Side-chain swaps in a nanobody against FlgN

Target, the FlgN protein from Halodesulfovibrio: MRVQPMDELITLLSKQAEQIEKLESHAATLAHDPQQIQRYRCILEEKARLLSGLAHLSQPITKKMPPEKATPVQHMLNRFSQSATTSMRIGSPFYMSALLYPQDHQPGQPNDLQLFIQQLKEQE

Starting nanobody, numbered sequentially rather than by an antibody scheme: QLQLVESGGGLVQAGGSLRLSCTASGSPYEMGWFRQGPGKEREFVAYIDVEDGDTYYADSVKGRFTISRDNAKNTLYLQMNSLKSEDTAVYYCAALEDVFAIKPVWGKGTRVTVSS

A model of the two together, with the target as the first chain:
């Protein structure tokens, strides 16, 4: 079965978004227990780590895409990964918690990665 | 619901100083500052750790900005000295509502303009 590069990319990014949702849900179960604060912080670090590798992980797929489609995709993925890398260099769980969540994000809305995936799915 | 109100922004000449304040309607957990300049991505500015009070800064502001927190007033401060035109931005206070929060609550922002 032949898989188009855009479909392969959407599959990869969707798996990463699902892992991040699981991490965030797990962190939610820990926040009501003060004895778990370090584990909570470790989960935020893992979220940052997944995002920091996202552009690199995606590169073999985006290289198969026409340049006019690949360039804006690579730019967005690099933005996600650079922000995550900076949050890890600073070592701030507060900054890590803000990854993917702009100041105008409201409950029930997709985060920035989920929104990006939706936009890729809508392209013809 | 936790609400955050920033104040203290304005127009200032390069080399000048401003002090931003952010008052929370409750007792938030972690608090910090982000900013977004014209046509730029939002960037981290400063954070103060709730457990030990240690402070963390973006490299671009280290030595010029000082973050502090008054827990009795539920207020976060950012003292900005030696301001540069590159510091022009909307500054956003952000806070984790409680120990569990996986994303911050944001204020509406306060504008800082640094003229040369």
């Amino acid at each position: 079965m032949r898989v188009q590069p855009m479909d392969e990319l959407i599959t990869l990014l969707s798996k990463q978004a699902e892992q991040i949702e699981k991490l965030e849900s797990h962190a939610a179960t820990l926040a009501h227990d003060p004895q778990q604060i370090q584990r909570y912080r470790c989960i935020l670090e893992e979220k940052a780590r997944l995002l920091s590798g996202l552009a690199h992980l995606s590169q073999p797929i985006t290289k198969k895409m026409p340049p006019e489609k690949a360039t804006p995709v690579q730019h967005m993925l690099n933005r996600f990964s650079q922000s995550a890398t900076t949050s890890m260099r600073i070592g701030s769980p507060f900054y890590m918690s803000a990854l993917l969540y702009p100041q105008d994000h409201q409950p029930g809305q997709p985060n920035d990665l989920q929104l990006f995936i939706q936009q890729l799915k809508e392209q013809e | 619901q936790l609400q955050l109100v920033e104040s203290g922004g304005g127009l200032v000449q390069a080399g000048g100083s401003l002090r931003l304040s952010c008052t929370a309607s409750g007792s938030p957990y972690e608090m910090g500052w982000f900013r977004q300049g014209p046509g730029k991505e939002r960037e981290f500015v400063a954070y103060i750790d709730v457990e030990d009070g240690d402070t963390y800064y973006a490299d671009s502001v280290k030595g010029r900005f000082t973050i502090s927190r008054d827990n009795a007033k539920n207020t976060l401060y950012l003292q900005m000295n030696s301001l540069k035109s590159e510091d022009t931005a909307v500054y956003y206070c952000a806070a984790l509502e409680d120990v569990f929060a996986i994303k911050p609550v944001w204020g509406k922002g306060t504008r800082v303009t640094v003229s040369s």

All structures and binding outcomes here are predictions drawn from a modelled interface, not measurements.

The first candidate combined V99→P, K103→R and P104→L, and its predicted binding matched that of the starting design, which remained the reference. R103 kept the lysine's packing against target Y101, adding a hydrogen bond to it and a salt bridge to target E24. L104 reached beyond target A98 to F94 and S97, while P99 loosened the contact with target I37. The added contacts brought no net gain.

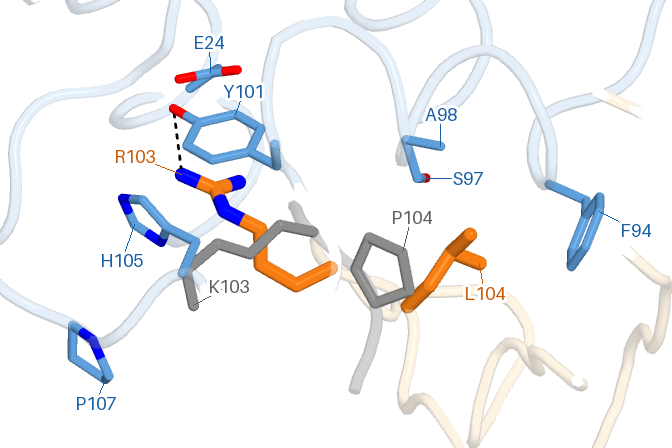
K103→R and P104→L near target E24, F94, A98 and Y101, with old side chains gray, new ones orange and target residues blue. Only one of the repeated predictions is pictured each time, with dashes for its possible hydrogen bonds; the text goes by what most predictions agree on, which may be fewer bonds.

A95→W with F100→L gave a poorer predicted binder. In the reference, binder A95 only grazed target F94, and binder F100 rested on target A31. The candidate could not be placed reliably, so its contacts offered no explanation.

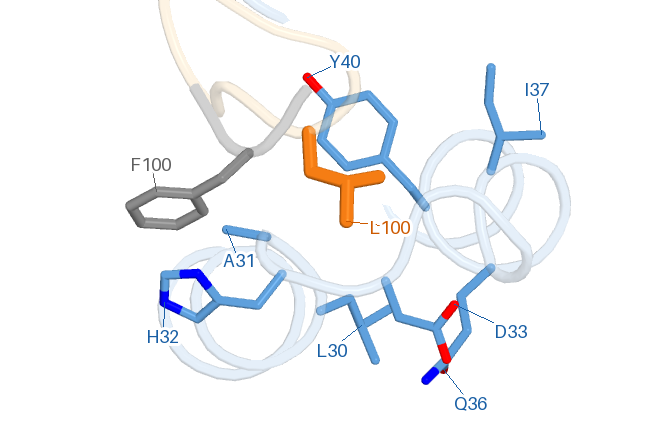
F100→L beside target L30, A31, Q36 and Y40.

Pairing Y29→E with P104→L scored below the reference. Binder Y29 had brushed target I37 and R41, and binder P104 had lain against target A98, but the new pose was uncertain. Since L104 had been tolerated in the first candidate, suspicion fell on the glutamate, although it was never tested alone.

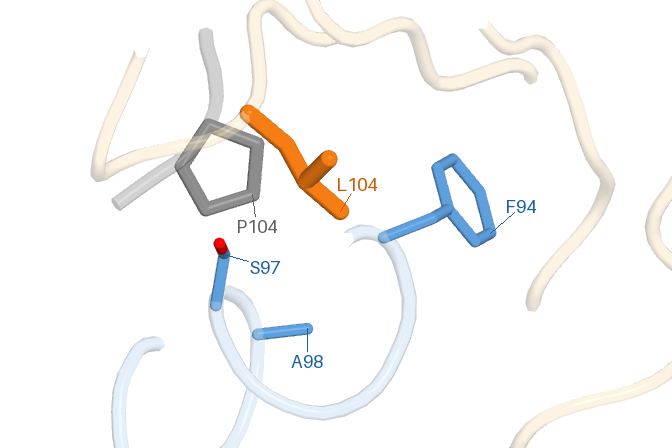
P104→L beside target F94, S97 and A98.

I102→V left predicted binding about the same, and the reference stood. Valine kept the isoleucine's contact with target A27 and also touched A28, suggesting that a slightly smaller branched side chain served equally well.

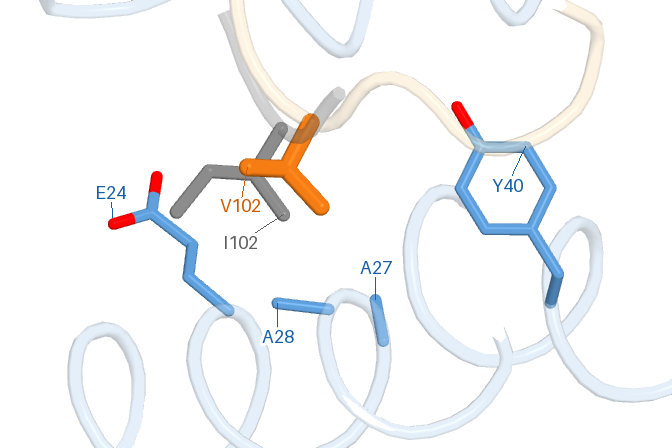
I102→V near target E24, A27, A28 and Y40.

The candidate carrying E30→Q and V99→P scored level with the reference and was not kept. Q30 lay against target F94 as the glutamate had, and P99 took over the valine's contact with target I37. The charge at binder position 30 seemed dispensable here.

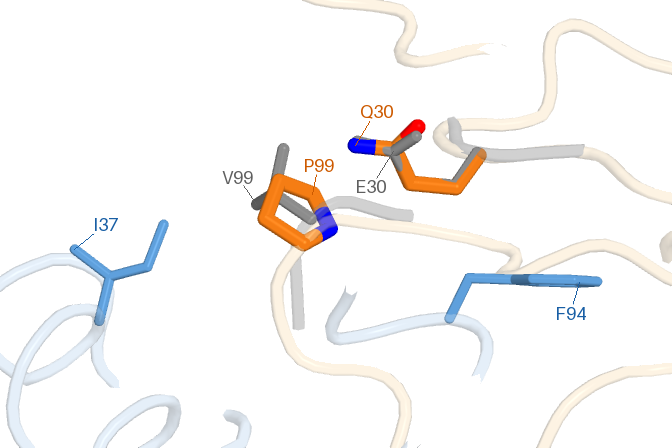
E30→Q and V99→P with target I37 and F94, the old binder overlaid on the new pose.

Y29→S, V99→T and I102→V together were expected to leave affinity essentially unchanged, and were set aside. S29 lost the tyrosine's faint contacts, T99 only skimmed target I37 and Y40, and V102 again met target A27 and A28. Close packing by binder residue 99 apparently mattered little.

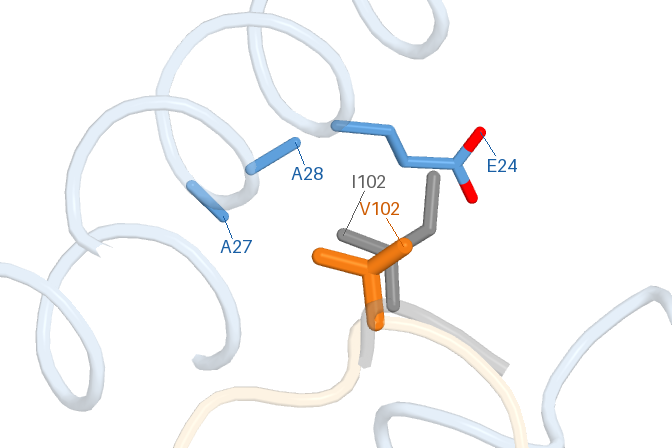
I102→V beside target E24, A27 and A28.

With E30→R and V99→P, the nanobody was predicted to bind worse. The original residues had touched target F94 and I37, respectively, and no dependable pose emerged for their replacements. P99 had been tolerated twice, so arginine was the likelier cause, perhaps through repulsion from nearby target R41.

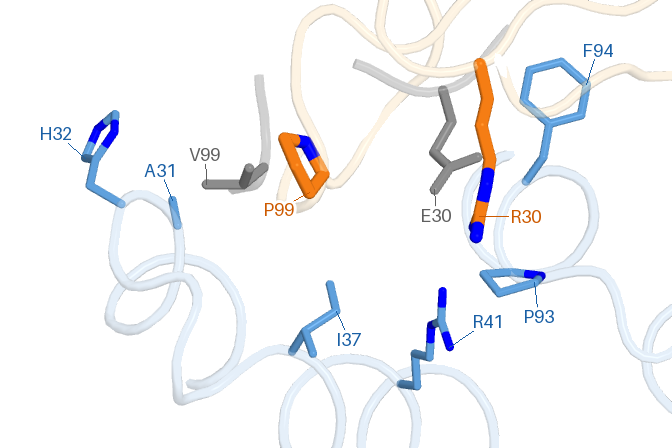
E30→R and V99→P near target I37, R41 and F94.

K103→P was predicted to bind better and became the reference. Proline preserved the lysine's packing against target Y101, while neighbouring binder I102 gained contacts with target Y40 and L44, and binder V99 let go of target I37. Proline restricts the backbone, so it may have settled the loop into a more useful shape.

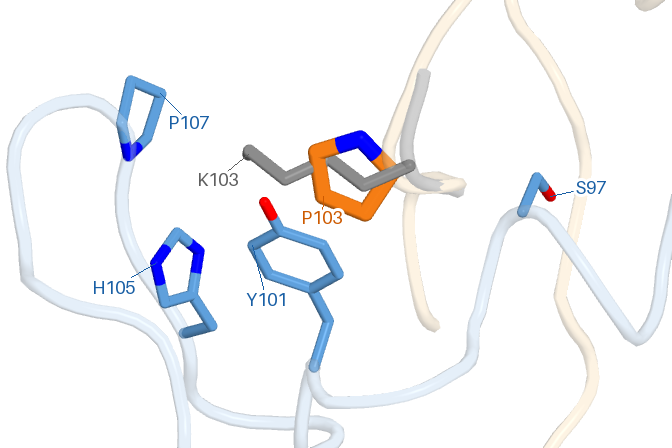
K103→P beside target S97, Y101, H105 and P107.

P103→Y with P104→L scored far below this reference. Y103 touched target P107 as well as Y101, and L104 spread from target A98 onto F94 and S97, but binder I102 lost target Y40 and L44. Removing two consecutive prolines may have disturbed the loop, though the cost could not be assigned to either swap.

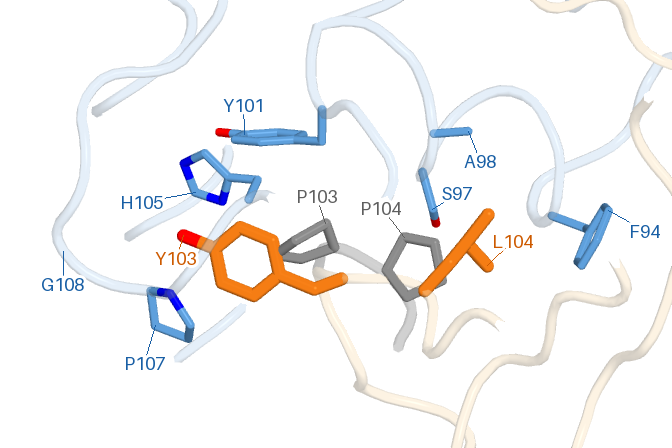
P103→Y and P104→L near target F94, A98, Y101 and P107.

Y29→L alone made predicted binding much weaker. The tyrosine had only brushed target I37, and leucine found no stable partner. Elsewhere, binder E30 came away from target F94 and binder I102 from target Y40, suggesting that the tyrosine helped position other residues in this design.

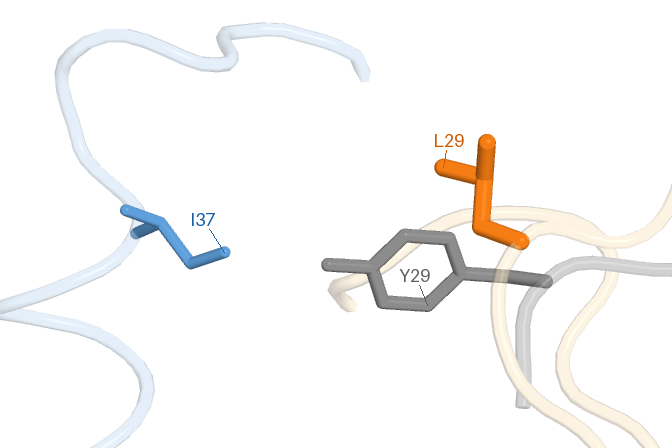
Y29→L beside target I37.

D49→G was expected to reduce affinity sharply. It removed the aspartate's salt bridge to target R41, and the bridge between binder D59 and target R89 disappeared too. Glycine offers no side chain to pair with an arginine, so lost charge pairing was a plausible cause.

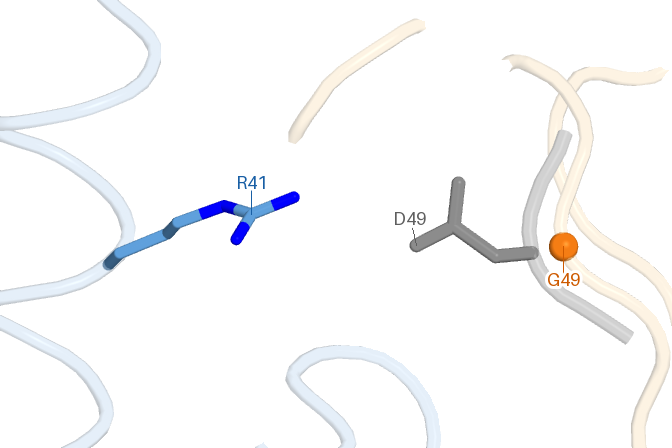
D49→G beside target R41.

The combination of I102→H and P103→Q was a far poorer predicted binder. Where the isoleucine had reached target E24, Y40 and L44, histidine retained only E24, while Q103 still lay against target Y101. Reduced nonpolar packing, loss of the proline's stiffness, or both could have been responsible.

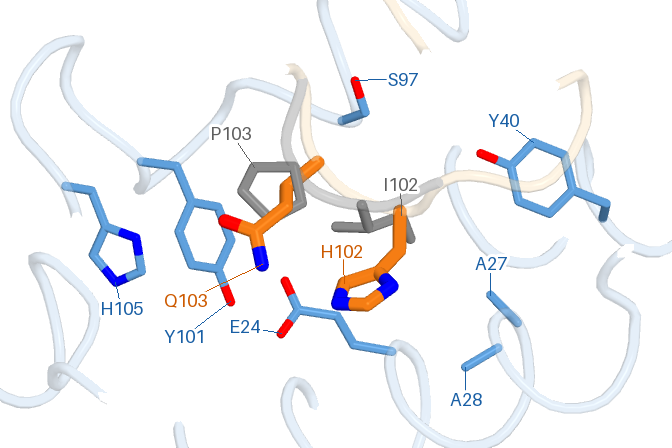
I102→H and P103→Q near target E24, Y40 and Y101.

Y56→R with P103→F scored above the reference and replaced it. R56 kept the tyrosine's packing against target I90 and donated hydrogen bonds to the backbone of target I90 and G91. F103 extended from target Y101 to H105 and P107, a group of rings well suited to an aromatic partner. Binder E30 also gained a salt bridge to target R41, and binder Y47 a hydrogen bond to the backbone of target G91. Binder I102 lost target Y40 and L44, so those contacts were evidently not essential. Neither swap was tested separately.

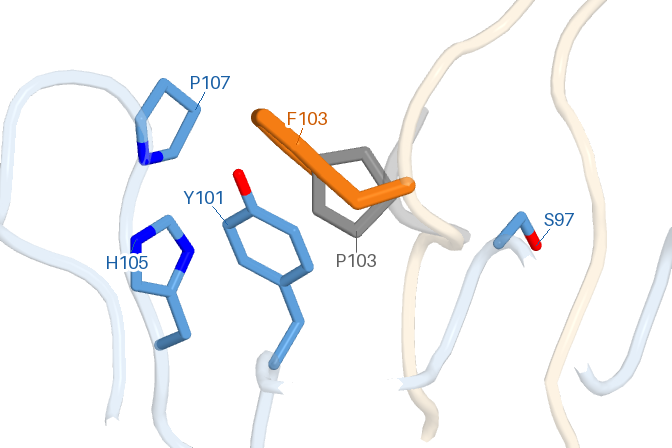
P103→F beside target Y101, H105 and P107.

On that background, Y29→L plus I102→K weakened predicted binding. L29 gave up the tyrosine's light touch on target I37 and R41, and K102 kept target E24 but lost A27 and A28. Binder Y47 lost its new hydrogen bond, and binder E51 its packing against target I37 and R41, so the disturbance appeared to spread beyond the swapped positions.

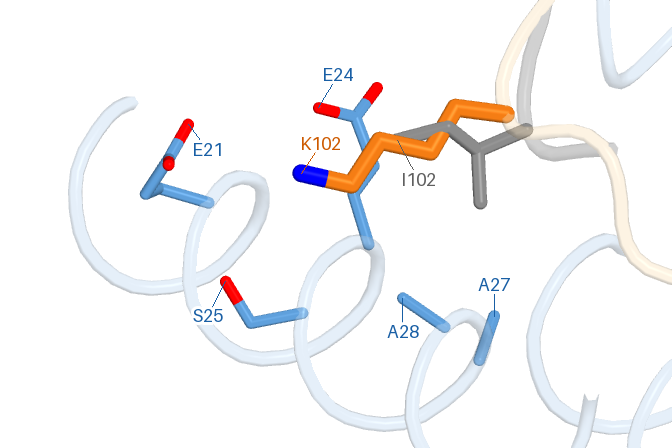
I102→K near target E24, A27 and A28.

F100→L together with I102→Q was predicted to bind much worse. The phenylalanine had nestled among target L30, A31, Q36 and Y40, whereas leucine reached only A31. Q102 held on to target E24 but not A27 or A28. Leucine probably could not fill the ring's place, though glutamine may have shared the blame.

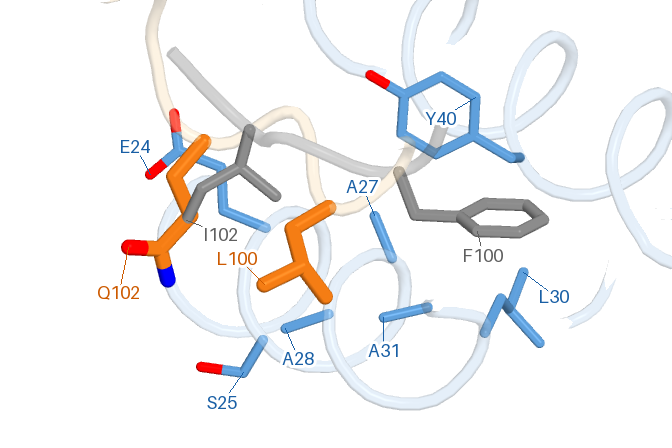
F100→L and I102→Q near target E24, A27, L30, A31 and Y40.

Y29→L by itself, now on the reference containing R56 and F103, scored far below it. Leucine again made no lasting contact where tyrosine had grazed the target. Binder E30 slipped off target F94, binder E51 left target I37, and binder Y47 lost its bond to target G91, again pointing to an indirect supporting role for the tyrosine.

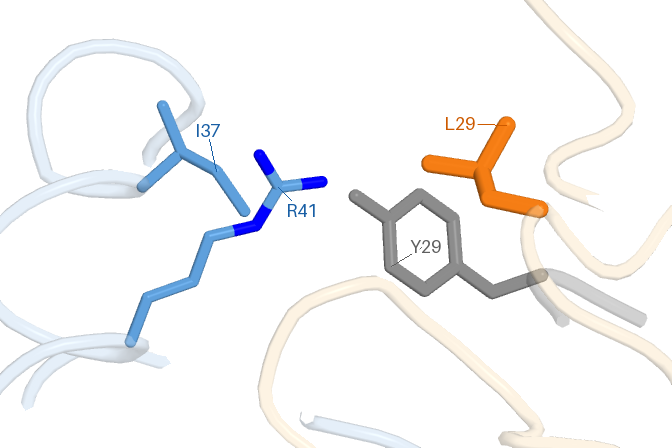
Y29→L beside target I37 and R41.

The candidate with Y29→L, E30→W and I102→K was expected to enhance affinity and became the reference. W30 gave up the glutamate's salt bridge to target R41 but spread across target Y40, L44, P93 and F94, a largely nonpolar patch that suits a broad indole ring. L29 now rested against target I37, while K102 again touched only target E24. Because the other two swaps had scored below the same reference without it, the tryptophan made the difference in this combination. Whether it would have helped alone was not tested.

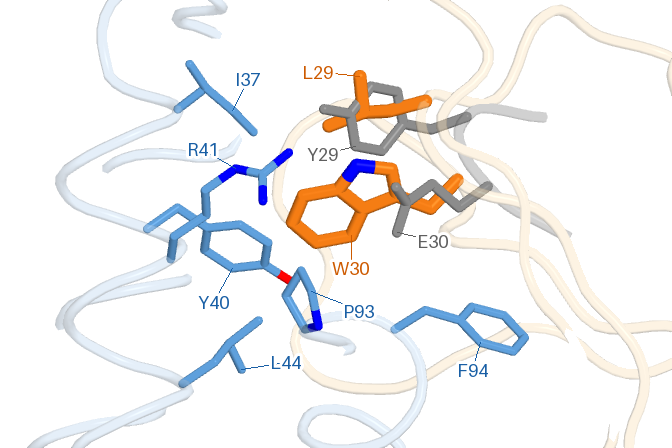
Y29→L and E30→W among target I37, Y40, R41, L44, P93 and F94.

K102→Q, F103→S and P104→I produced a much poorer predicted binder. In the reference, K102 had met target E24, F103 had covered target Y101, H105 and P107, and P104 had touched target S97 and A98. Losing the aromatic ring and the proline may have undone this packing, but there was no trustworthy pose to confirm it.

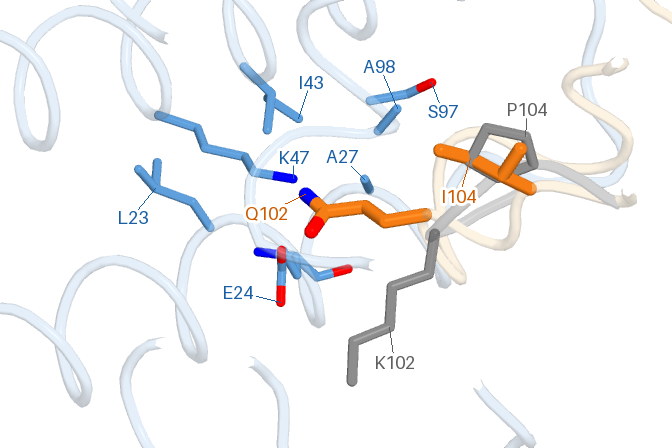
K102→Q and P104→I near target E24, S97 and A98, with the candidate overlaid on the reference pose.

The best design overall carried Y29→L, E30→W, Y56→R, I102→K and K103→F. Its interface was modelled with confidence, and it was predicted to bind far better than the starting nanobody.

Final sequence: QLQLVESGGGLVQAGGSLRLSCTASGSPLWMGWFRQGPGKEREFVAYIDVEDGDTRYADSVKGRFTISRDNAKNTLYLQMNSLKSEDTAVYYCAALEDVFAKFPVWGKGTRVTVSS

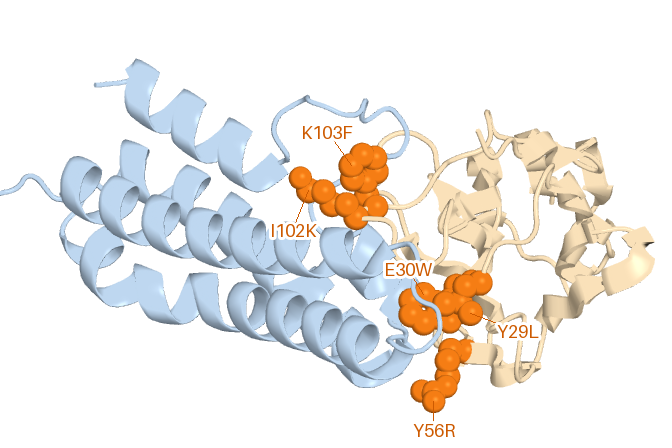
The whole final complex, with the target pale blue, the binder pale orange and side chains that differ from the start as orange spheres.

Against FlgN, the predictions favored broad aromatic side chains at three binder positions: W30 on the patch around target Y40 and F94, F100 beside target A31 and Y40, and F103 against target Y101, H105 and P107. Binder F34, F44 and Y47 completed the aromatic cover of target F94. Around this core, the favored design placed acidic binder residues E41, D49 and D59 opposite target R79, R41 and R89, respectively, though only D49 was tested. Binder R56, which arrived together with F103, supplied a hydrogen bond to the backbone of target I90.

The predictions tolerated some variety at binder positions 99 and 102, and gave no reason to replace P104. They disfavored removing D49, and placing leucine at position 29 without tryptophan at 30. Less certainly, since these swaps came with others, they also disfavored glutamate at 29, arginine at 30, leucine at 100, histidine or glutamine at 102, and serine, glutamine or tyrosine at 103. Extra contacts alone did not ensure stronger predicted binding, and the worth of a swap could depend on its neighbours.